The binder covered a surface of a bacterial UPF0033 domain-containing protein made up of one face of a helix, a neighbouring strand and the adjoining loops. The binder itself was a nanobody (VHH) of 117 residues, numbered here sequentially rather than by an antibody scheme. All structures were predicted, and every effect comes from comparing computed interfaces, not from measurement.

Target sequence: MESLKSDLVLDCKGVLCPMPVIRISQAIKTIGVGQILEMQTTDPGSRPDMEAWTKQTGHELLASREASGVYTFYVRRTK

Starting nanobody, the first lead: QLQLVESGGGLVQAGGSLRLSCTASGSQTLWGWFRQGPGKEREFVAVIRFNSGGTIYVDSVKGRFTISRDNAKNTLYLQMNSLKSEDTAVYYCAADSIYRRTVRLYWGKGTRVTVSS

In silico complex, binder last:
């Protein structure tokens, strides 16, 4: 988990819900299937939003972390 | 260098209409309109999901404003109808762009909308 390597970083720090989900919906299409997107947020609403979004889209939430008010999500594009 | 150019602002009477546009160069992904009124923080106005076209509006503009995108022109629009004095603000478009494997948020320079009663 600590060694997860991302192919693209999406910076959503300081951006309120629901805007991180909107931005990742576009950003995920810029990487290939099987590649990993790392998204960083500060809005705690991003955690349930990302759980719902990955279930709805079928992309794989590999890990989520929280440190010092920053939430980090690693998402593999599945399709 | 990322360049976002908003246009369409101006002075309009209450009840009137304006259409804002924002054009980006290159591979930028335009996704939203925000505004900042006098003495207020910047707030979202309208956002549009790129792949589904689904839209979200702040409650105060719902039914009056319409966000749309022309992908061929890389242009984002905000049709503003039934304008009220509380809509007076500088309006900014928002875009995402990739630089060095990071997706960053970029703002336009803004276009001023003034609604007089």
């Amino acid at each position: 988990m600590e060694s997860l390597k991302s192919d693209l970083v999406l910076d959503c720090k300081g951006v309120l819900c629901p805007m991180p989900v909107i931005r990742i919906s576009q950003a995920i299409k810029t990487i290939g299937v099987g590649q990993i997107l790392e998204m960083q947020t500060t809005d705690p609403g991003s955690r349930p939003d990302m759980e719902a979004w990955t279930k709805q889209t079928g992309h794989e939430l590999l890990a989520s972390r929280e440190a010092s008010g920053v939430y980090t999500f690693y998402v593999r594009r599945t399709k | 260098q990322l360049q976002l150019v908003e246009s369409g602002g101006g002075l309009v009477q209450a009840g009137g209409s304006l259409r804002l546009s924002c054009t980006a160069s290159g591979s930028q992904t335009l996704w939203g309109w925000f505004r900042q009124g006098p003495g207020k923080e910047r707030e979202f106005v309208a956002v549009i999901r790129f792949n589904s076209g689904g839209t979200i509006y702040v409650d105060s503009v719902k039914g009056r404003f319409t966000i749309s995108r022309d992908n061929a022109k890389n242009t984002l629009y905000l049709q503003m109808n039934s304008l009220k004095s509380e809509d007076t603000a500088v309006y900014y478009c928002a875009a995402d762009s990739i630089y060095r494997r990071t997706v960053r948020l970029y703002w336009g320079k803004g276009t001023r909308v003034t609604v007089s009663s």

The first variant, D96T/V103A, altered both sides of the interface. Binder D96 formed a salt bridge with R23 on the target helix, while V103 rested against target L8 and L10 and made backbone hydrogen bonds to V9 and D11 of the same strand. The pair was predicted to destabilize the complex strongly. No reliable binding geometry emerged, but threonine lacks the charge for a salt bridge, and alanine probably covered the two leucines poorly.

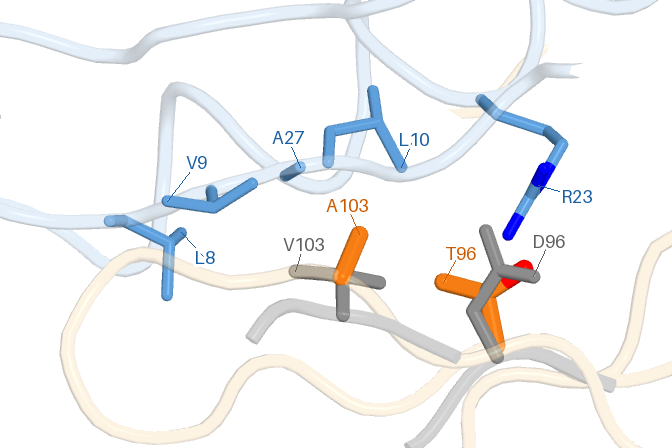
D96T/V103A overlaid on the lead's pose near target L8, L10 and R23, with old side chains gray, new ones orange and target residues blue. Each close-up shows one of several predicted models, with close polar atoms joined by dashes; the text counts only contacts that most of the models share.

In F50V/V103E, the same valine was replaced along with a phenylalanine that lay against target Q26. Marked destabilization was predicted, and the binder could not be placed with confidence. A carboxylate would plausibly be costly beside the target's leucines.

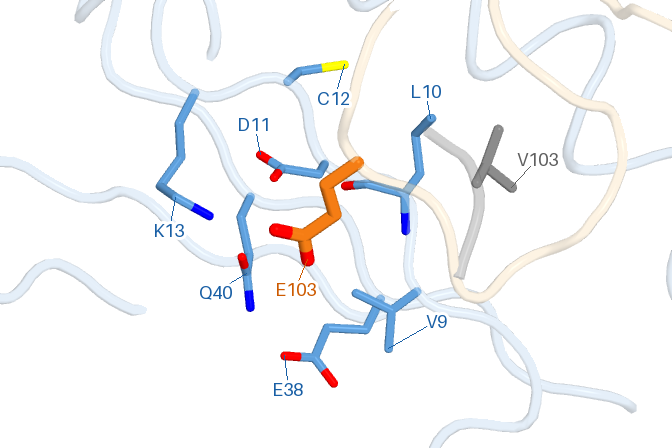
V103E superimposed on the lead's pose beside target V9, L10 and D11.

D96A/I98H changed the partner of target R23 and an isoleucine in contact with target L8. This variant was predicted to destabilize the complex. Its contacts were uncertain, and either the lost charge or the more polar side chain at binder position 98 could have been responsible.

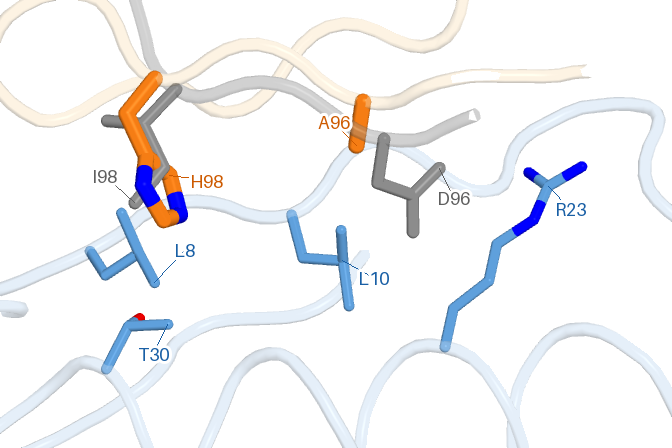
D96A/I98H with target L8, L10, R23 and T30.

I48T/D96S combined a substitution at a residue with no consistent target contact and another at the salt bridge to target R23. The predicted complex was much less stable and had no dependable arrangement. Serine can form hydrogen bonds, but probably could not replace the attraction between opposite charges.

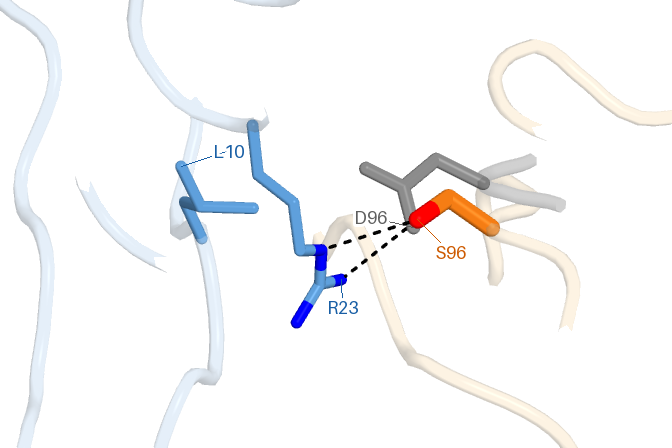
D96S beside target L10 and R23.

R101Y/V103Y placed two tyrosines along the target strand, where binder R101 had hydrogen-bonded to the backbone of S6 and V9 and binder V103 had met L8 and L10. Together they were predicted to destabilize the complex severely. The new contacts were unresolved, although bulky rings may have hindered the close approach that backbone pairing requires.

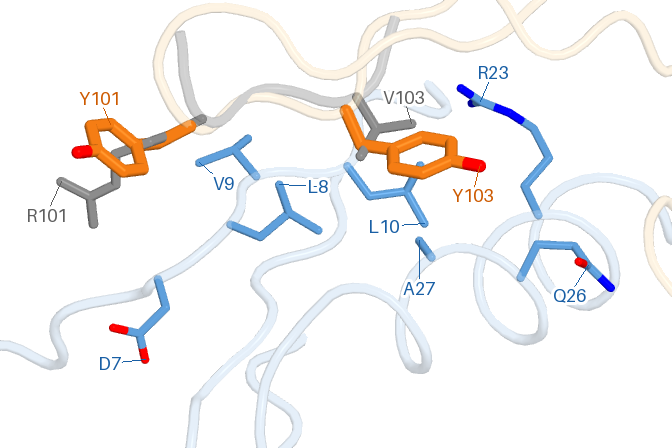
R101Y/V103Y near target D7, L8, V9, L10 and R23.

With D96Y/R101H, the residues bonded to target R23 and to the backbone of target S6 and V9 were exchanged together. A large loss of stability was predicted, with no trustworthy pose. Histidine can in principle keep main-chain hydrogen bonds, whereas tyrosine cannot supply the aspartate's charge.

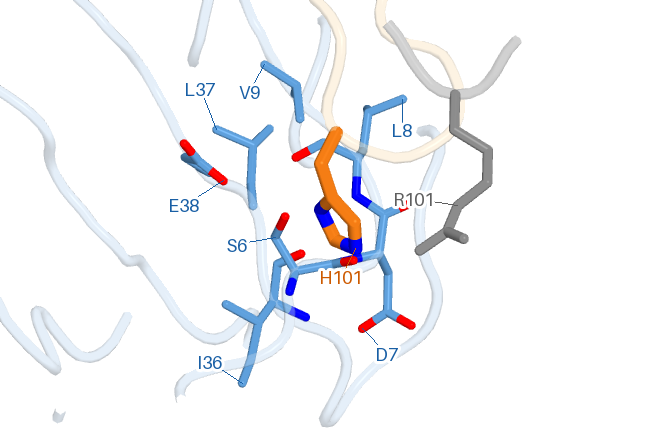
R101H laid onto the lead's pose near target S6, D7, L8 and V9.

D96G/L105Y replaced the salt-bridging aspartate and a leucine that only grazed target V15 and R23. The substitutions were predicted to destabilize the complex greatly, leaving the binder's placement uncertain. Glycine removed the charge and may also have loosened the binder loop.

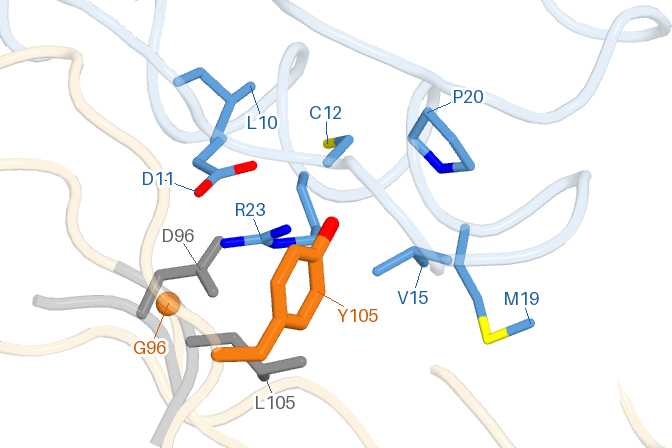
D96G/L105Y overlaid on the lead's pose among target L10, V15, M19 and R23.

V47I/D96Y enlarged a valine that contacted target M19 and I22, and again put tyrosine in place of the partner of target R23. Predicted stability fell sharply. No pose was reliable enough to judge the isoleucine, but the missing aspartate was a feature shared with earlier destabilized variants.

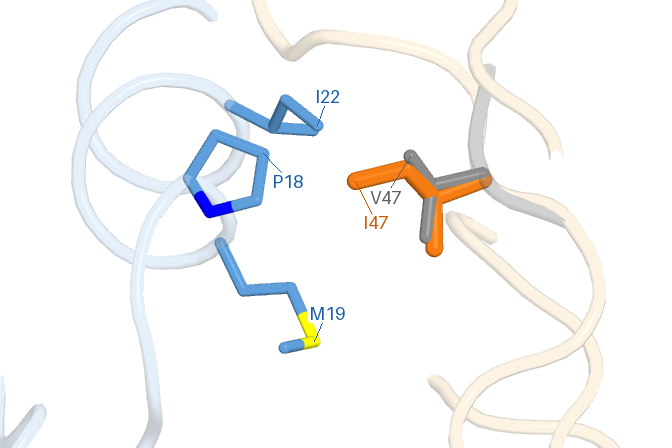
V47I on the lead's pose beside target P18, M19 and I22.

In R49K/D96S, an arginine lying against target I22 became lysine, and the aspartate paired with target R23 became serine. This too was predicted to be strongly destabilizing, and its interface could not be defined. Because lysine preserved the positive charge, loss of the salt bridge seemed the likelier cause.

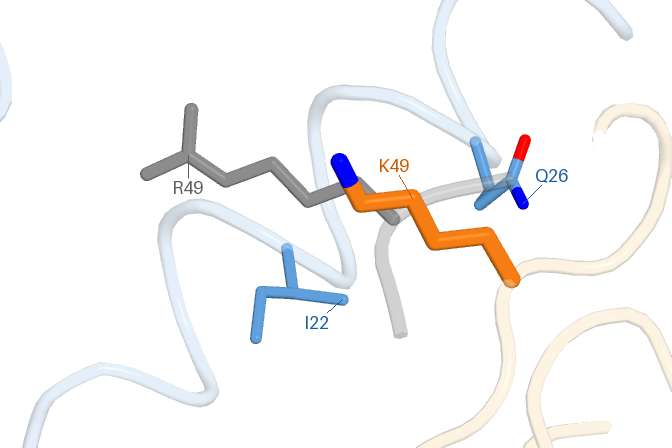
R49K with target I22 and Q26.

Q28V/R49Y changed a glutamine without persistent target contacts and the arginine against target I22. The variant was predicted to stabilize the complex substantially and became the current lead. Binder Y49 hydrogen-bonded to the backbone of target I22 and packed against I22 and Q26. Nearby, binder L30 gained contacts with target I22, R23 and Q26, while binder W31 lost its packing against target M19 and R23, as did binder F50 against target Q26. This repacking may have helped, as may removing a positive charge near a helix bearing R23 and K29, although neither substitution was tested alone.

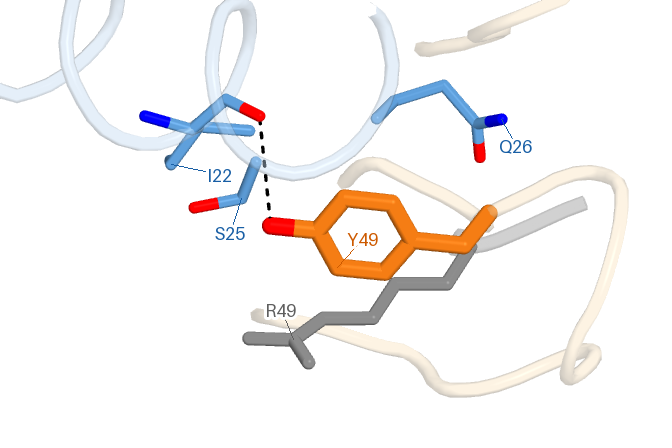
R49Y near target I22, S25 and Q26, with the previous binder laid onto the new pose.

Y49R/V103E returned arginine to the position now contacting target I22 and Q26, and replaced the valine against target L8 and L10. The complex was predicted to be far less stable than with the current lead, and no credible pose was obtained. Losing the tyrosine's contacts and putting a charge beside the leucines could both have contributed.

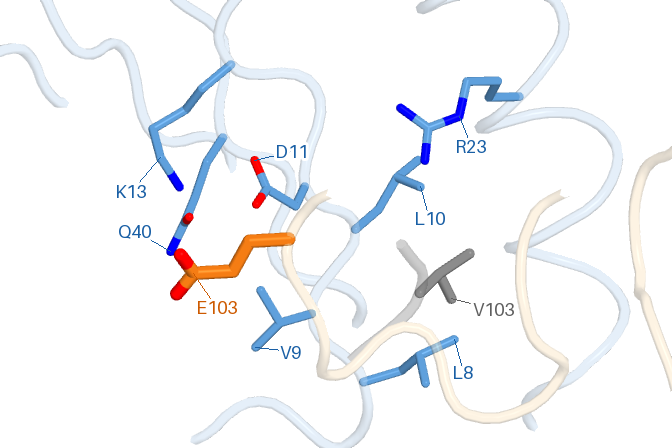
V103E overlaid on the lead's pose near target L8, V9, L10 and D11.

F50V/L105M altered a residue that now made a backbone hydrogen bond with target Q26 and another that brushed target R23. The pair was predicted to stabilize the complex and was carried forward. Binder V50 made only marginal contact with target Q26, but M105 packed against target R23, perhaps because flexible methionine could follow the arginine's aliphatic stem. The tolerance of F50V here also pointed to V103E as the main liability in the second variant.

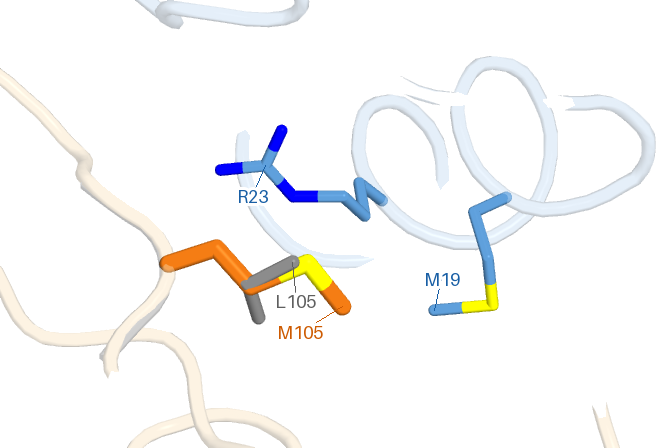
L105M beside target M19 and R23.

N51P/D96E replaced an asparagine in glancing contact with target Q26 and lengthened the acidic partner of target R23. Pronounced destabilization was predicted. Binder E96 kept the salt bridge and P51 had no consistent contact. Despite gains elsewhere, binder V103 lost its backbone hydrogen bond to target D11, and V47 its contact with target I22. Charge alone therefore seemed insufficient: the longer side chain may have disturbed the strand pairing, or proline may have distorted its own loop.

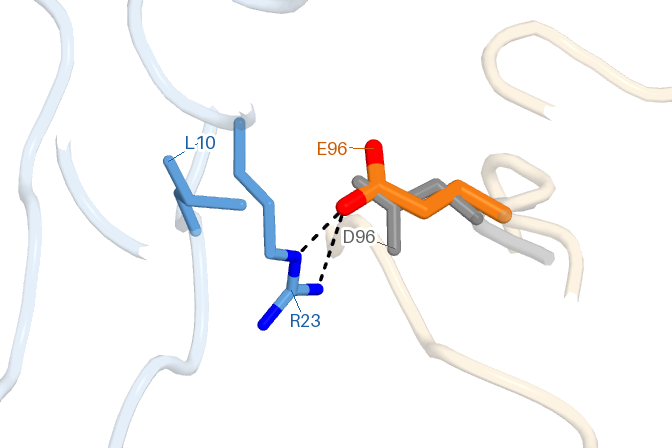
D96E with target L10 and R23.

Y49R/V103E was then applied to the updated lead, in which the tyrosine still contacted target I22 and Q26 and the valine still paired with the target strand. Once more it was predicted to destabilize the complex heavily, with no reliable geometry. The added methionine contact apparently could not compensate.

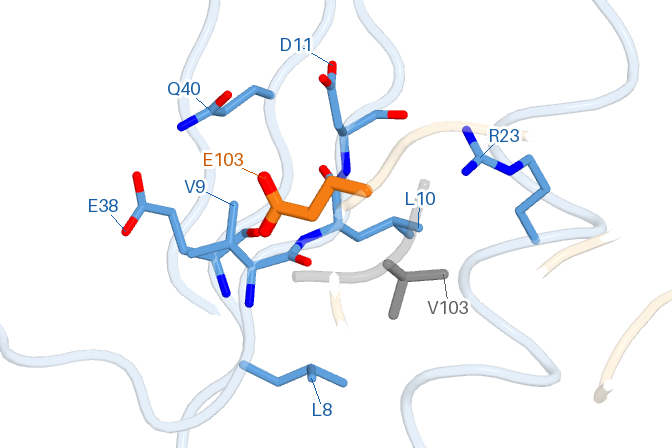
V103E superimposed on the lead's pose among target L8, L10, D11 and R23.

Y49L/D96Q exchanged the tyrosine on target I22 and Q26 for leucine, and the aspartate on target R23 for a neutral amide. The result was a steep drop in predicted stability. Binder L49 packed only against target Q26, and Q96 hydrogen-bonded to target R23 without a salt bridge. Binder T102 lost its packing on target V9, and V103 its backbone bond to target D11. As with glutamate, a longer residue at position 96 coincided with reduced strand pairing, suggesting that length mattered there.

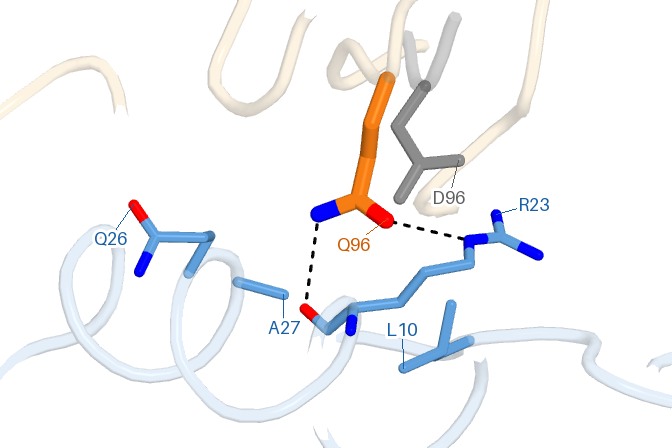
D96Q near target L10, R23, Q26 and A27.

Y49D/T102V put an acid in place of the same helix-contacting tyrosine, and valine in place of a threonine resting on target V9. This combination was predicted to stabilize the complex, and it became the current lead. Binder D49 traded the tyrosine's contacts for a salt bridge with target K29, while V102 stayed against target V9. Binder M105 also reached target V15, although V47 lost contact with target M19 and I22, and I98 with target T30. Complementary charge at the helix, a better hydrophobic match at the strand, or both could explain the gain.

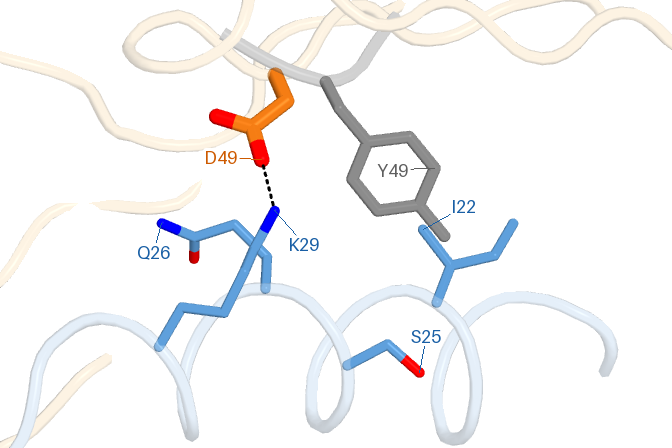
Y49D with target I22, S25, Q26 and K29.

T29H/M105Y introduced rings at a threonine that scarcely reached target Q26 and at the methionine spanning target V15, M19 and R23. The variant was predicted to destabilize the complex considerably. Binder H29 and Y105 touched the same residues as their predecessors, so the contacts did not explain the result.

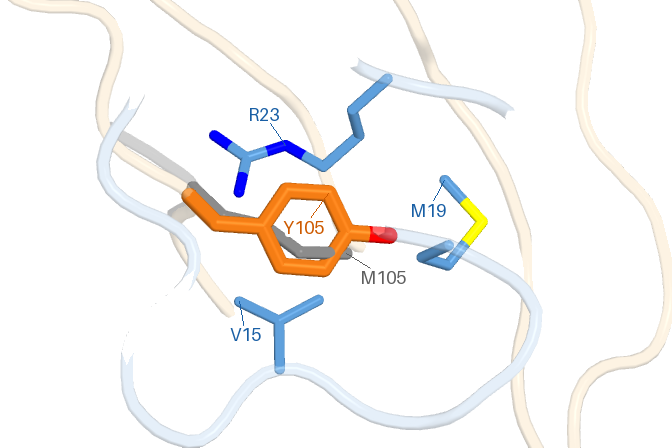
M105Y among target V15, M19 and R23.

T29V/L30F changed that lightly engaged threonine together with the leucine lying across target I22, R23 and Q26. A large destabilization was predicted, even though binder V29 now packed against target Q26, A27 and T30, and F30 added target M19 to the leucine's contacts. Binder M105, however, lost its packing against target V15 and M19. The phenyl ring may have displaced the methionine, trading a good fit for more extensive but poorer contact.

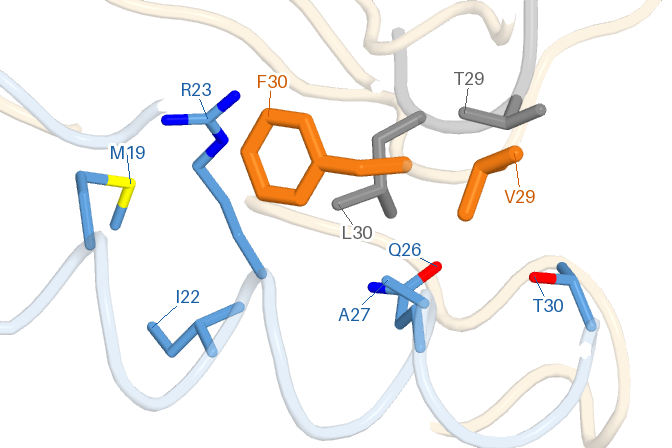
T29V/L30F beside target M19, I22, R23, Q26, A27 and T30.

The highest-ranked design was thus the lead obtained with Y49D/T102V. Relative to the starting nanobody it carried Q28V/R49D/F50V/T102V/L105M, a set predicted to stabilize the complex greatly, and its interface was modelled with confidence.

Final sequence: QLQLVESGGGLVQAGGSLRLSCTASGSVTLWGWFRQGPGKEREFVAVIDVNSGGTIYVDSVKGRFTISRDNAKNTLYLQMNSLKSEDTAVYYCAADSIYRRVVRMYWGKGTRVTVSS

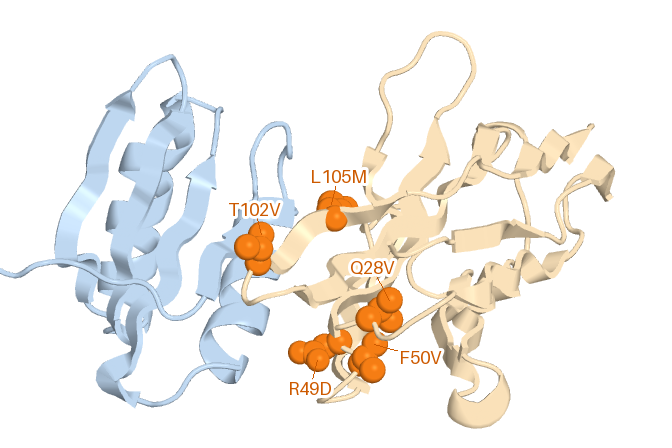
The whole final complex, with the target pale blue, the binder pale orange and side chains that differ from the start as orange spheres.

Overall, the predictions favored a binder that paired with the target strand and offered acidic and nonpolar side chains to the helix. At the strand, binder R101 and V103 supplied backbone hydrogen bonds, valines at 102 and 103 covered target L8, V9 and L10, and binder R104 formed a salt bridge with target D11. At the helix, the preferred arrangement had aspartate at binder position 96 facing target R23 and another at 49 facing target K29, with tyrosine a workable alternative at 49. Binder L30, F34, F44, I56 and M105 covered the hydrophobic patch around target V15, P18, M19 and I22.

The predictions disfavored every tested replacement of binder D96, even glutamate, as well as smaller, charged or aromatic residues at 103, a positive charge at 49, and aromatic rings at 30, 101 or 105. Because substitutions were always made in pairs, these preferences remain inferences, best supported at positions 96 and 103, where the pattern recurred with different partners.